Stepwise changes to a minibinder against a DUF3558 domain-containing protein

The target was a DUF3558 domain-containing protein from Micrococcales.

Target sequence: MLAPTAMGCSAETQGNIAKIFSIAHPRPPQAKWADNIYTCTYHVPTGILRISVKQSSTDAAALSYFSSAQQHAAGARPVTGLANLGLPAYETADGQASFVKDNMTLLVDATHLAAPAAGAPSKSSIAFEIATAVLACWNS

Starting binder sequence: EEKEVAKVVESLLNPENVDEELFDKFFEKYGFRAFRILIEYLSKQKISKEVQKKIFQLFFKFFKRYLKSRQ

Predicted complex (target, then binder):
């Protein structure tokens, strides 16, 4: 299995993203490791989607990284249901979803996707769905 | 939405009698939204975090199985 930092680029995650965006012939994401952040960049039909995992030295450092990001994210609101499961989390209306697991902080950045058509899922909803799909790969 | 997820949670509380068809129908209807529906419902319930974690773990197991079955 891939290291937890790379779960955003896993074959399982690629398949789930293809399902979420209804992509018949998905291409693999571009992967980059820098500054203890593993970033997976997907070129989906509506724009660029990024999934990143910051690996911190300790669980406390990961929580600090998360808390700073949440404080600086405009309109961030906590996802209390994930926090109750031991996964501190926030989301933003413009398309960010983030959670902390162990010494790692995951961010799904859908903010650069095109605005959805009326009746289509919001960027916030898409980001959350992707974050939970990665979490599913991670916990098993 | 709320009635449907309540049935799912009730089934998960009785893991020896889990109704797999109930989960398949729930996931078919809601797809990737199923997880948010669950965690929002659980956050409103007066149940311990320990029980919430157990429900989440079982739900997650069925969710993963459903995702794999769709290739």
């Amino acid at each position: 299995m891939l290291a937890p930092t790379a779960m955003g680029c896993s074959a399982e995650t690629q398949g789930n993203i293809a399902k979420i965006f209804s992509i018949a012939h998905p291409r693999p994401p571009q992967a980059k490791w820098a500054d203890n952040i593993y970033t997976c960049t997907y070129h989906v039909p509506t724009g660029i989607l990024r999934i990143s995992v910051k690996q911190s030295s300790t669980d406390a450092a990961a929580l600090s990284y998360f808390s700073s990001a949440q404080q600086h994210a405009a309109g961030a609101r906590p996802v209390t249901g994930l926090a109750n499961l031991g996964l501190p989390a926030y989301e933003t209306a413009d398309g960010q979803a983030s959670f902390v697991k162990d010494n790692m902080t995951l961010l799904v950045d859908a903010t650069h996707l095109a605005a959805p058509a009326a009746g289509a899922p919001s960027k916030s909803s898409i980001a959350f769905e992707i974050a939970t799909a990665v979490l599913a790969c991670w916990n098993s | 939405e709320e009635k449907e997820v309540a049935k799912v949670v009730e089934s998960l509380l009785n893991p020896e009698n889990v109704d797999e068809e109930l989960f398949d129908k729930f996931f078919e209807k809601y797809g990737f939204r199923a997880f948010r529906i669950l965690i929002e419902y659980l956050s409103k319930q007066k149940i311990s975090k320990e029980v919430q974690k157990k429900i989440f773990q079982l739900f997650f197991k069925f969710f993963k199985r459903y995702l794999k079955s769709r290739q």

All structures and effects described here were computational predictions, and none was measured in a laboratory.

1. The first step applied R36L, I39V and F60Y to the starting binder, the initial reference. Arg36 had formed a salt bridge with target Glu91 and lain against Phe128; Ile39 had contacted target Gly81, Leu82 and Phe128, and Phe60 target Leu135, Ala136 and Asn139. The design ranked worse. In a shifted pose, Tyr60 kept the old contacts, Val39 lost Phe128 and Leu36 had no lasting partner. Losing the salt bridge may have contributed.

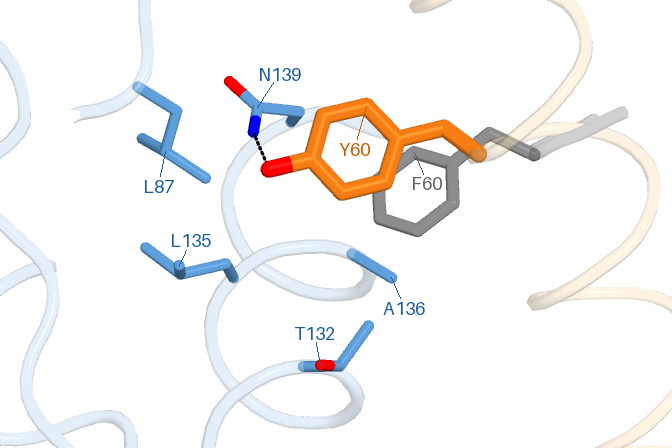
F60Y, with the old side chain gray, the new one orange and target residues, including Leu135, Ala136 and Asn139, blue. Here and below, any dashes link polar atoms that lie close in one sampled model; the text goes by what most predictions agree on, which may be fewer bonds.

2. L67I replaced a leucine that had a backbone hydrogen bond with target Lys19. The predicted effect was neutral, and the reference stayed. Ile67 only grazed target Asn16 and Lys19, suggesting that the bond mattered little.

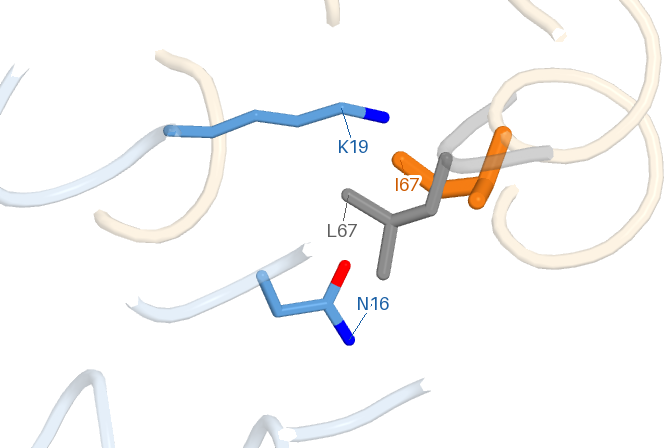
L67I beside target Asn16 and Lys19.

3. K53T and K64N altered the binder's fourth helix, where Lys53 had rested on target Leu85 and Lys64 had brushed target Glu12 and Ala136. The ranking was about level, and neither change was kept. Thr53 scarcely reached Leu85, while Asn64 hydrogen-bonded to the Ala136 backbone, possibly an even trade.

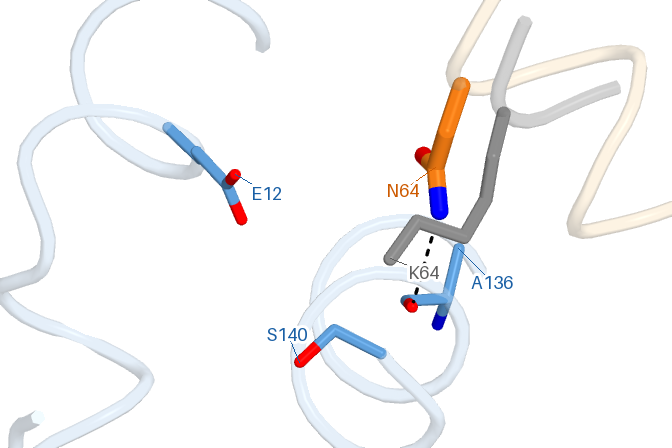
K64N with target Glu12, Ala136 and Ser140.

4. R36G, S43D and K53R came together. Arg36 had engaged target Glu91 and Phe128, Ser43 had skimmed target Gly81 and Asn84, and Lys53 had met target Leu85. The predicted effect was negative. The binder could not be placed reliably; glycine cannot form the salt bridge and may also have loosened the third helix.

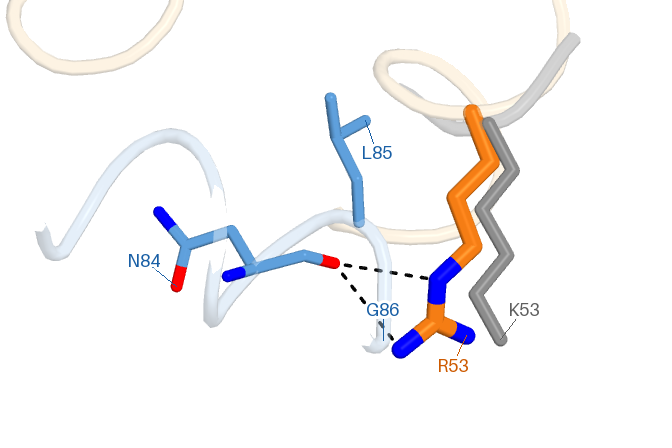
K53R with target Asn84, Leu85 and Gly86.

5. R36V, Q52I and K53M replaced the arginine paired with target Glu91, a glutamine lightly touching target Asn84 and Leu85, and the lysine against Leu85. This design ranked far worse. No dependable complex emerged, so the added hydrophobic surface apparently could not make up for the polar groups removed.

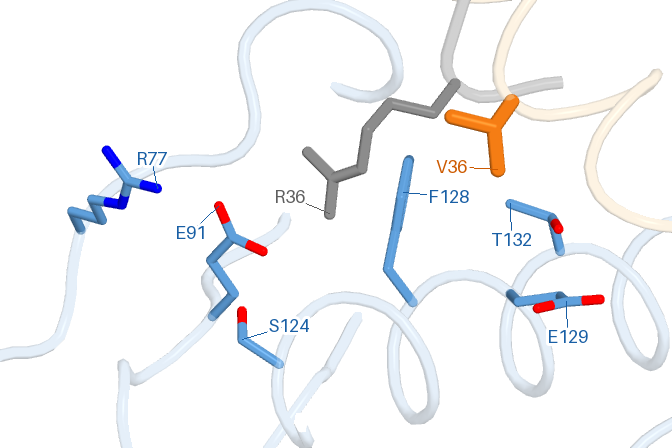
R36V among target residues including Glu91, Phe128 and Glu129.

6. F35H, Q52L and L67E were combined. Phe35 had leaned on target Thr132, Gln52 had bordered target Asn84 and Leu85, and Leu67 had made its backbone bond with target Lys19. The result ranked below the reference. Its placement was uncertain, leaving no contacts to explain the decline.

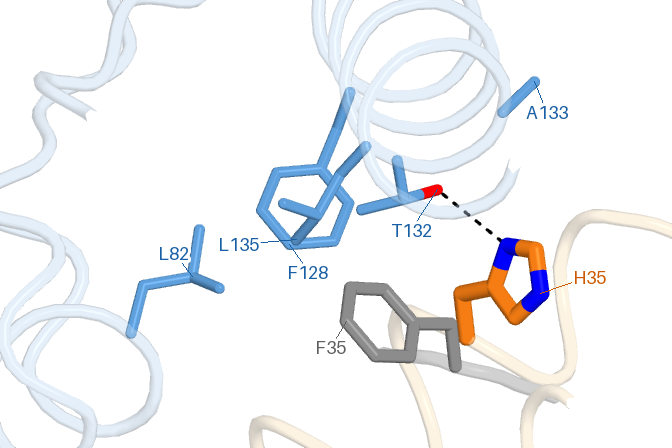
F35H near target Leu82, Phe128 and Thr132.

7. R33K and F62I changed a third-helix arginine in faint contact with target Glu129 and a fourth-helix phenylalanine without a stable target partner. The predicted effect was positive, and this design became the reference. Lys33 just reached target Pro121 and Glu129, and Ile62 remained unengaged, so the contacts did not explain the gain.

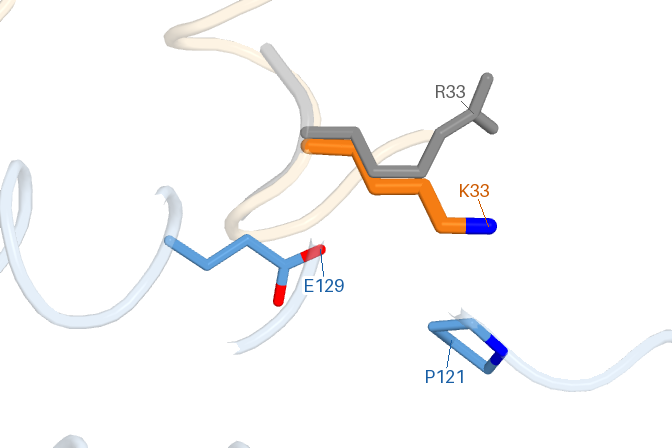
R33K with target Pro121 and Glu129.

8. The next step introduced F35Y, S43T and K53F. Phe35 had contacted target Thr132, Ser43 had grazed target Gly81 and Asn84, and Lys53 had lain on target Leu85. The design ranked worse. Tyr35 added target Phe128, and Phe53 and binder Gln52 engaged Asn84, while Thr43 had no persistent contact. These gains were perhaps outweighed as binder Ile39, Lys49 and Lys64 lost target Leu82, Asn84 and Glu12, respectively.

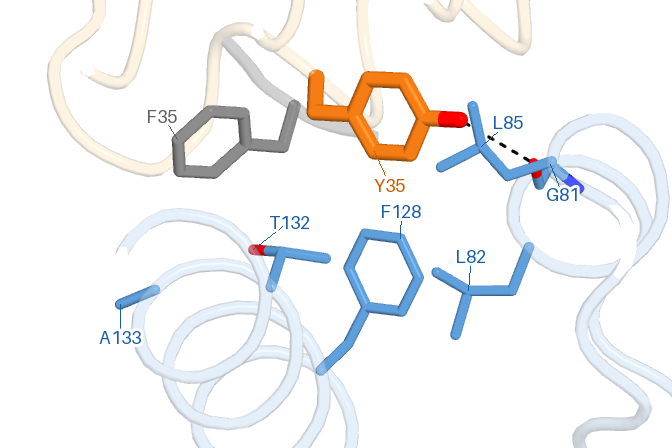
F35Y near target Leu82, Phe128 and Thr132.

9. F32K, R36F and F60M spanned the interface. From a binder loop, Phe32 had contacted target Asn16, Ile20, Glu129 and Ala133; Arg36 had met target Glu91 and Phe128, and Phe60 target Leu135 and Ala136. The predicted effect was strongly negative. No reliable arrangement was found, plausibly because a charge replaced a well-packed ring while the salt bridge disappeared.

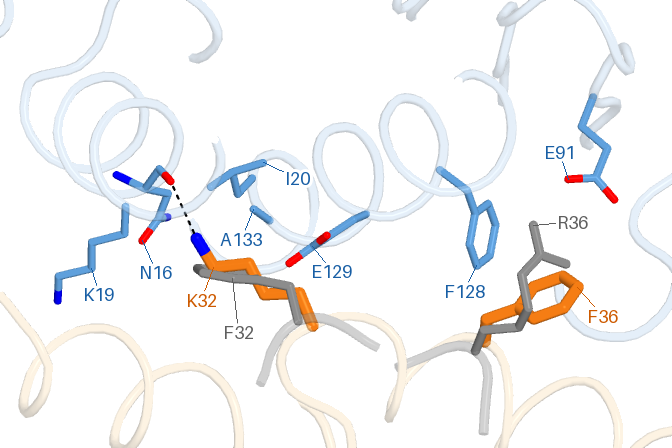
F32K and R36F with target residues including Ile20, Glu91, Phe128 and Glu129.

10. F35W, I39W and F60W enlarged three side chains. Phe35 had touched target Thr132, Ile39 target Gly81, Leu82 and Phe128, and Phe60 target Leu135 and Ala136. The combination ranked worse. The binder shifted: Trp35 took over Ile39's former patch, Trp39 moved to target Val79, Thr80 and Gly81, and Trp60 added target Leu85. Binder Lys49, Lys53 and Lys64 lost contacts, suggesting that the original fit could not accommodate so much bulk.

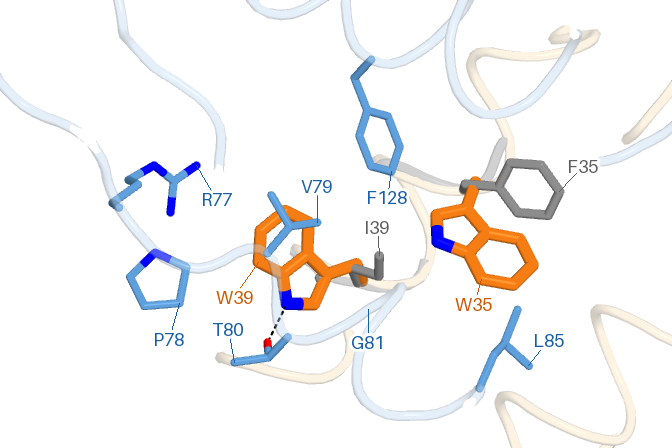
I39W and F35W, with the old binder overlaid on the new pose, near target Val79, Thr80, Gly81 and Phe128.

11. R36N, I39V and L67S shortened the binder's partners for target Glu91 and Phe128, for target Gly81, Leu82 and Phe128, and for target Lys19, respectively. A large negative effect was predicted. The complex was too uncertain to interpret, although removal of Arg36 was again a plausible cause.

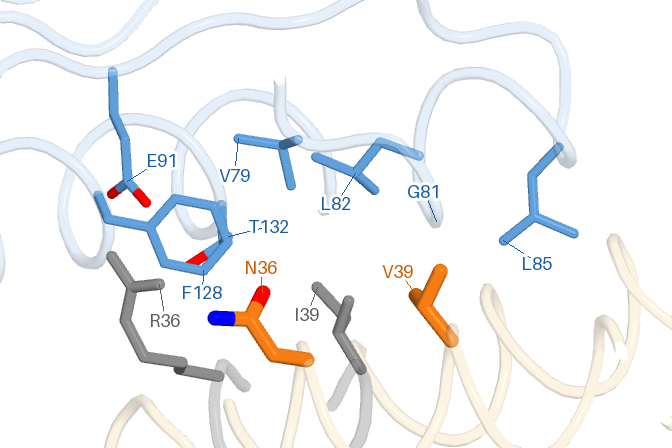
I39V and R36N near target Gly81, Leu82, Glu91 and Phe128.

12. F32V, K49L and Q52S followed. Phe32 had sat among target Asn16, Ile20, Glu129 and Ala133, Lys49 against target Asn84, and Gln52 loosely beside target Asn84 and Leu85. The design ranked far worse. It had no trustworthy placement despite retaining Arg36; valine may have been too small to replace the ring, though the other changes could have contributed.

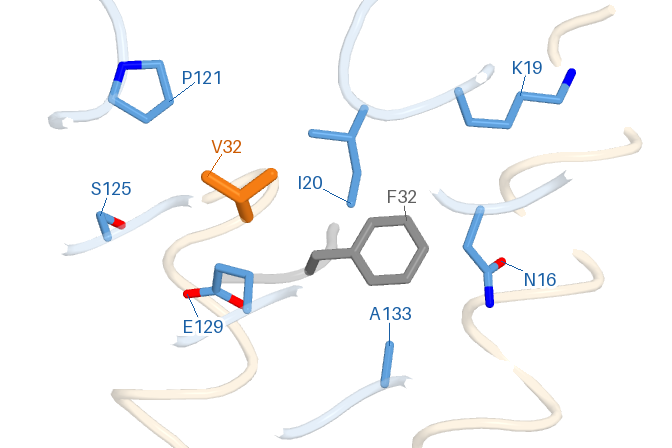
F32V near target Asn16, Ile20, Glu129 and Ala133.

13. K33L and K49I removed two lysines, the first marginally touching target Glu129 and the second resting on target Asn84. The predicted effect was negative. Leu33 brushed target Ser125 and Glu129, and Ile49 still met Asn84. Such similar contacts offered no clear explanation, though the lost positive charge may have mattered.

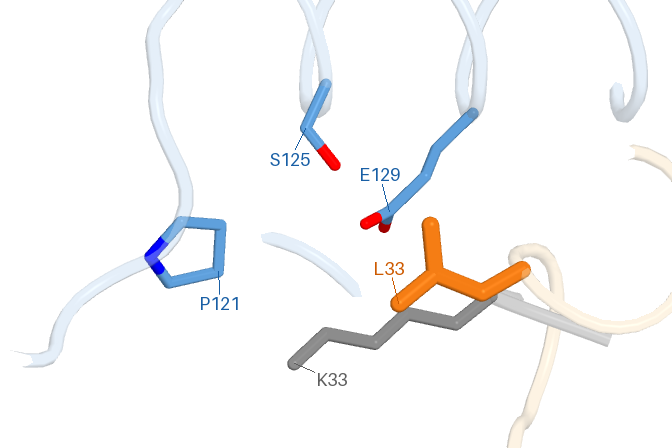
K33L with target Pro121, Ser125 and Glu129.

14. I39L alone reshaped the third-helix side chain lying against target Gly81, Leu82 and Phe128. It ranked better and was carried into the reference. Leu39 kept those partners and added target Leu85; binder Phe35 gained Leu82 and Phe128, and binder Phe32 gained target Lys19. Leucine branches farther from the backbone than isoleucine and favors helices, so it probably fitted this hydrophobic patch better without adding bulk.

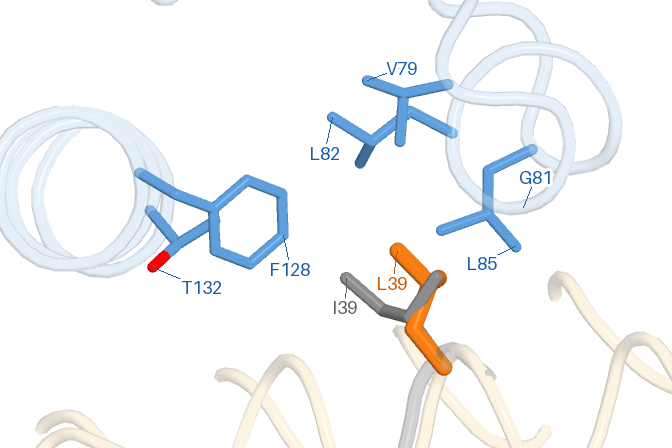
I39L near target Gly81, Leu82, Leu85 and Phe128.

15. F35P, S43E and F60L were made together. Phe35 had contacted target Leu82, Phe128, Thr132 and Leu135, Ser43 had lacked a regular partner, and Phe60 had met target Leu135, Ala136 and Asn139. The design ranked far better and became the reference. Pro35 retained only Thr132, Leu60 kept Leu135 and Ala136, and Glu43 skimmed target Thr80, Gly81 and Asn84. Binder Phe56 gained Leu82 and Leu135, while binder Lys53 and Lys64 lost target Leu85 and Ser140, respectively. Smaller side chains may have let Phe56 settle closer, but no single change could be credited.

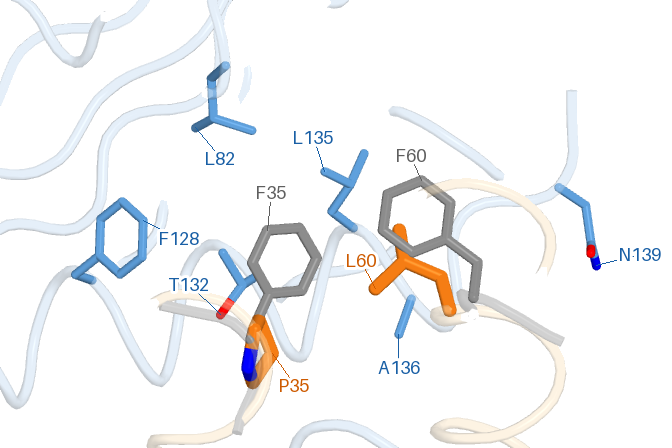
F60L and F35P near target Thr132, Leu135 and Ala136.

16. K33H exchanged the lysine at the fringe of target Glu129. The ranking hardly moved, and lysine was retained. His33 made only slight contact with target Ser125 and Glu129, consistent with a peripheral role.

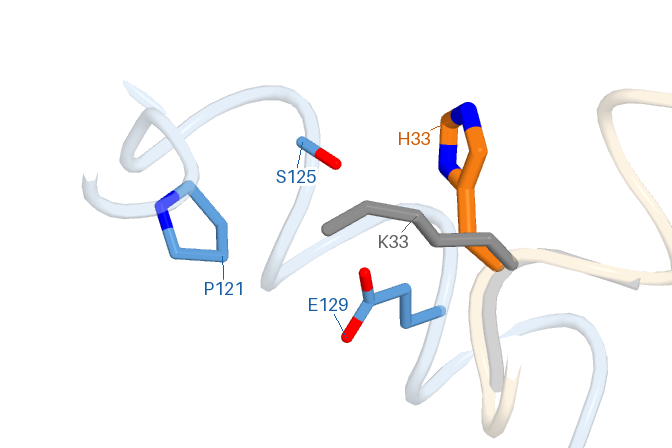
K33H with target Pro121, Ser125 and Glu129.

17. R70N replaced an arginine in the binder's terminal loop that had lain near the similarly charged target Lys19. The predicted effect was neutral, leaving the reference in place. Asn70 formed a backbone hydrogen bond with Lys19, but neither this nor the relief of repulsion seemed to matter so near the chain end.

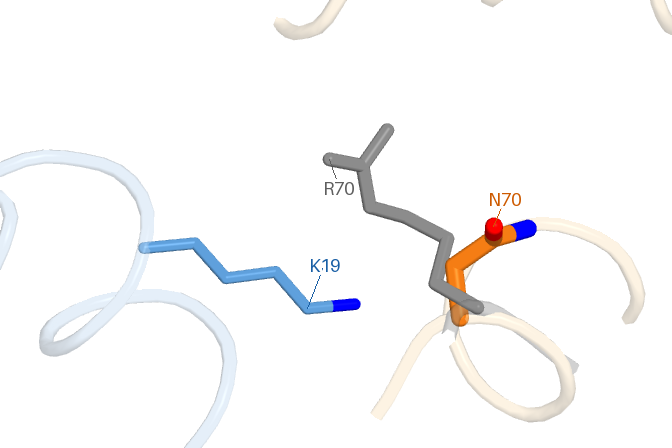
R70N beside target Lys19.

18. S11E and Y66W changed residues in the first and fourth helices, neither in sustained contact with the target. The design ranked about the same and was not adopted. Both new residues stayed off the interface, and a new hydrogen bond from binder Glu43 to the target Gly81 backbone brought no evident benefit.

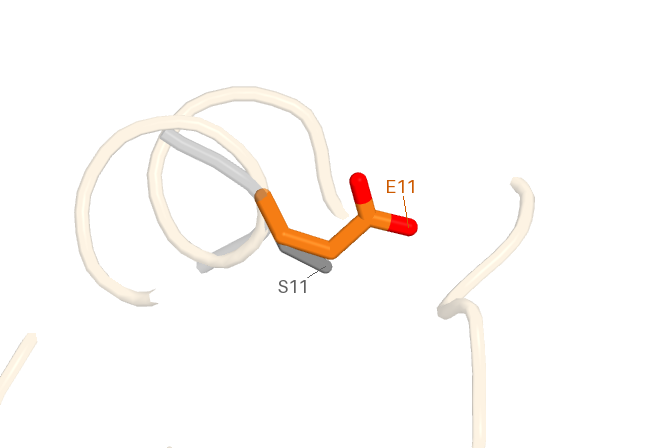
S11E, with no target residue near enough to draw.

19. D24F replaced a second-helix aspartate that had no consistent target contact. Its predicted effect was neutral, and it was not kept. Phe24 likewise found no partner, probably because it lay away from the target.

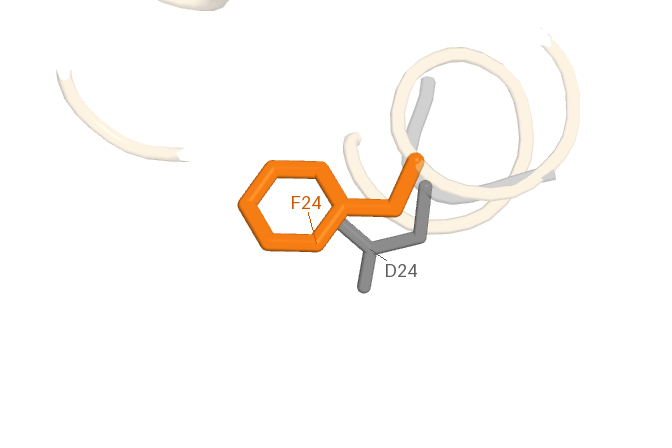
D24F, with no target residue within drawing range.

The best design came from step 15 and carried R33K, F35P, I39L, S43E, F60L and F62I. It ranked far better than the starting binder, and its interface was predicted with confidence.

Final binder sequence: EEKEVAKVVESLLNPENVDEELFDKFFEKYGFKAPRILLEYLEKQKISKEVQKKIFQLFLKIFKRYLKSRQ

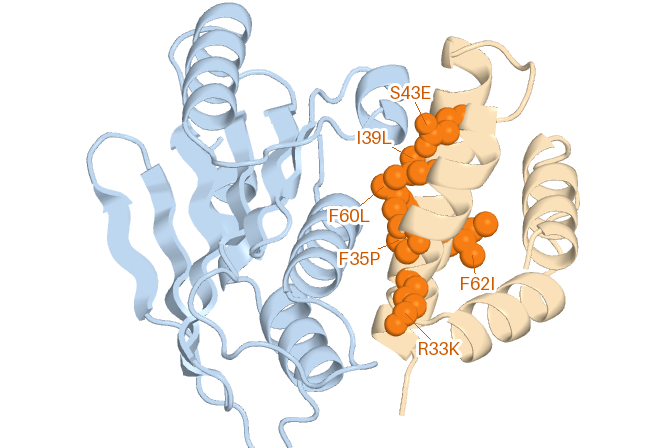
The final complex, with the target pale blue, the binder pale orange and side chains differing from the start as orange spheres.

Overall, the predictions favored an aromatic ring at binder position 32, against target Asn16, Lys19, Ile20, Glu129 and Ala133, and arginine at 36, pairing with target Glu91 beside Phe128. Every design replacing either ranked worse, although neither was changed alone. The same held for binder Lys49, against target Asn84.

For the target's hydrophobic surface, they favored leucine at binder position 39 over Gly81, Leu82 and Phe128, the only gain traced to a single change. Binder Phe56, never varied, covered target Leu82, Leu85 and Leu135. Smaller nonpolar residues, Pro35 on target Thr132 and Leu60 on target Leu135 and Ala136, were favored as a set with Glu43. The predictions argued against combinations placing larger aromatics at binder positions 35, 39 or 60, and showed no advantage in adding hydrogen bonds at the edge of the interface.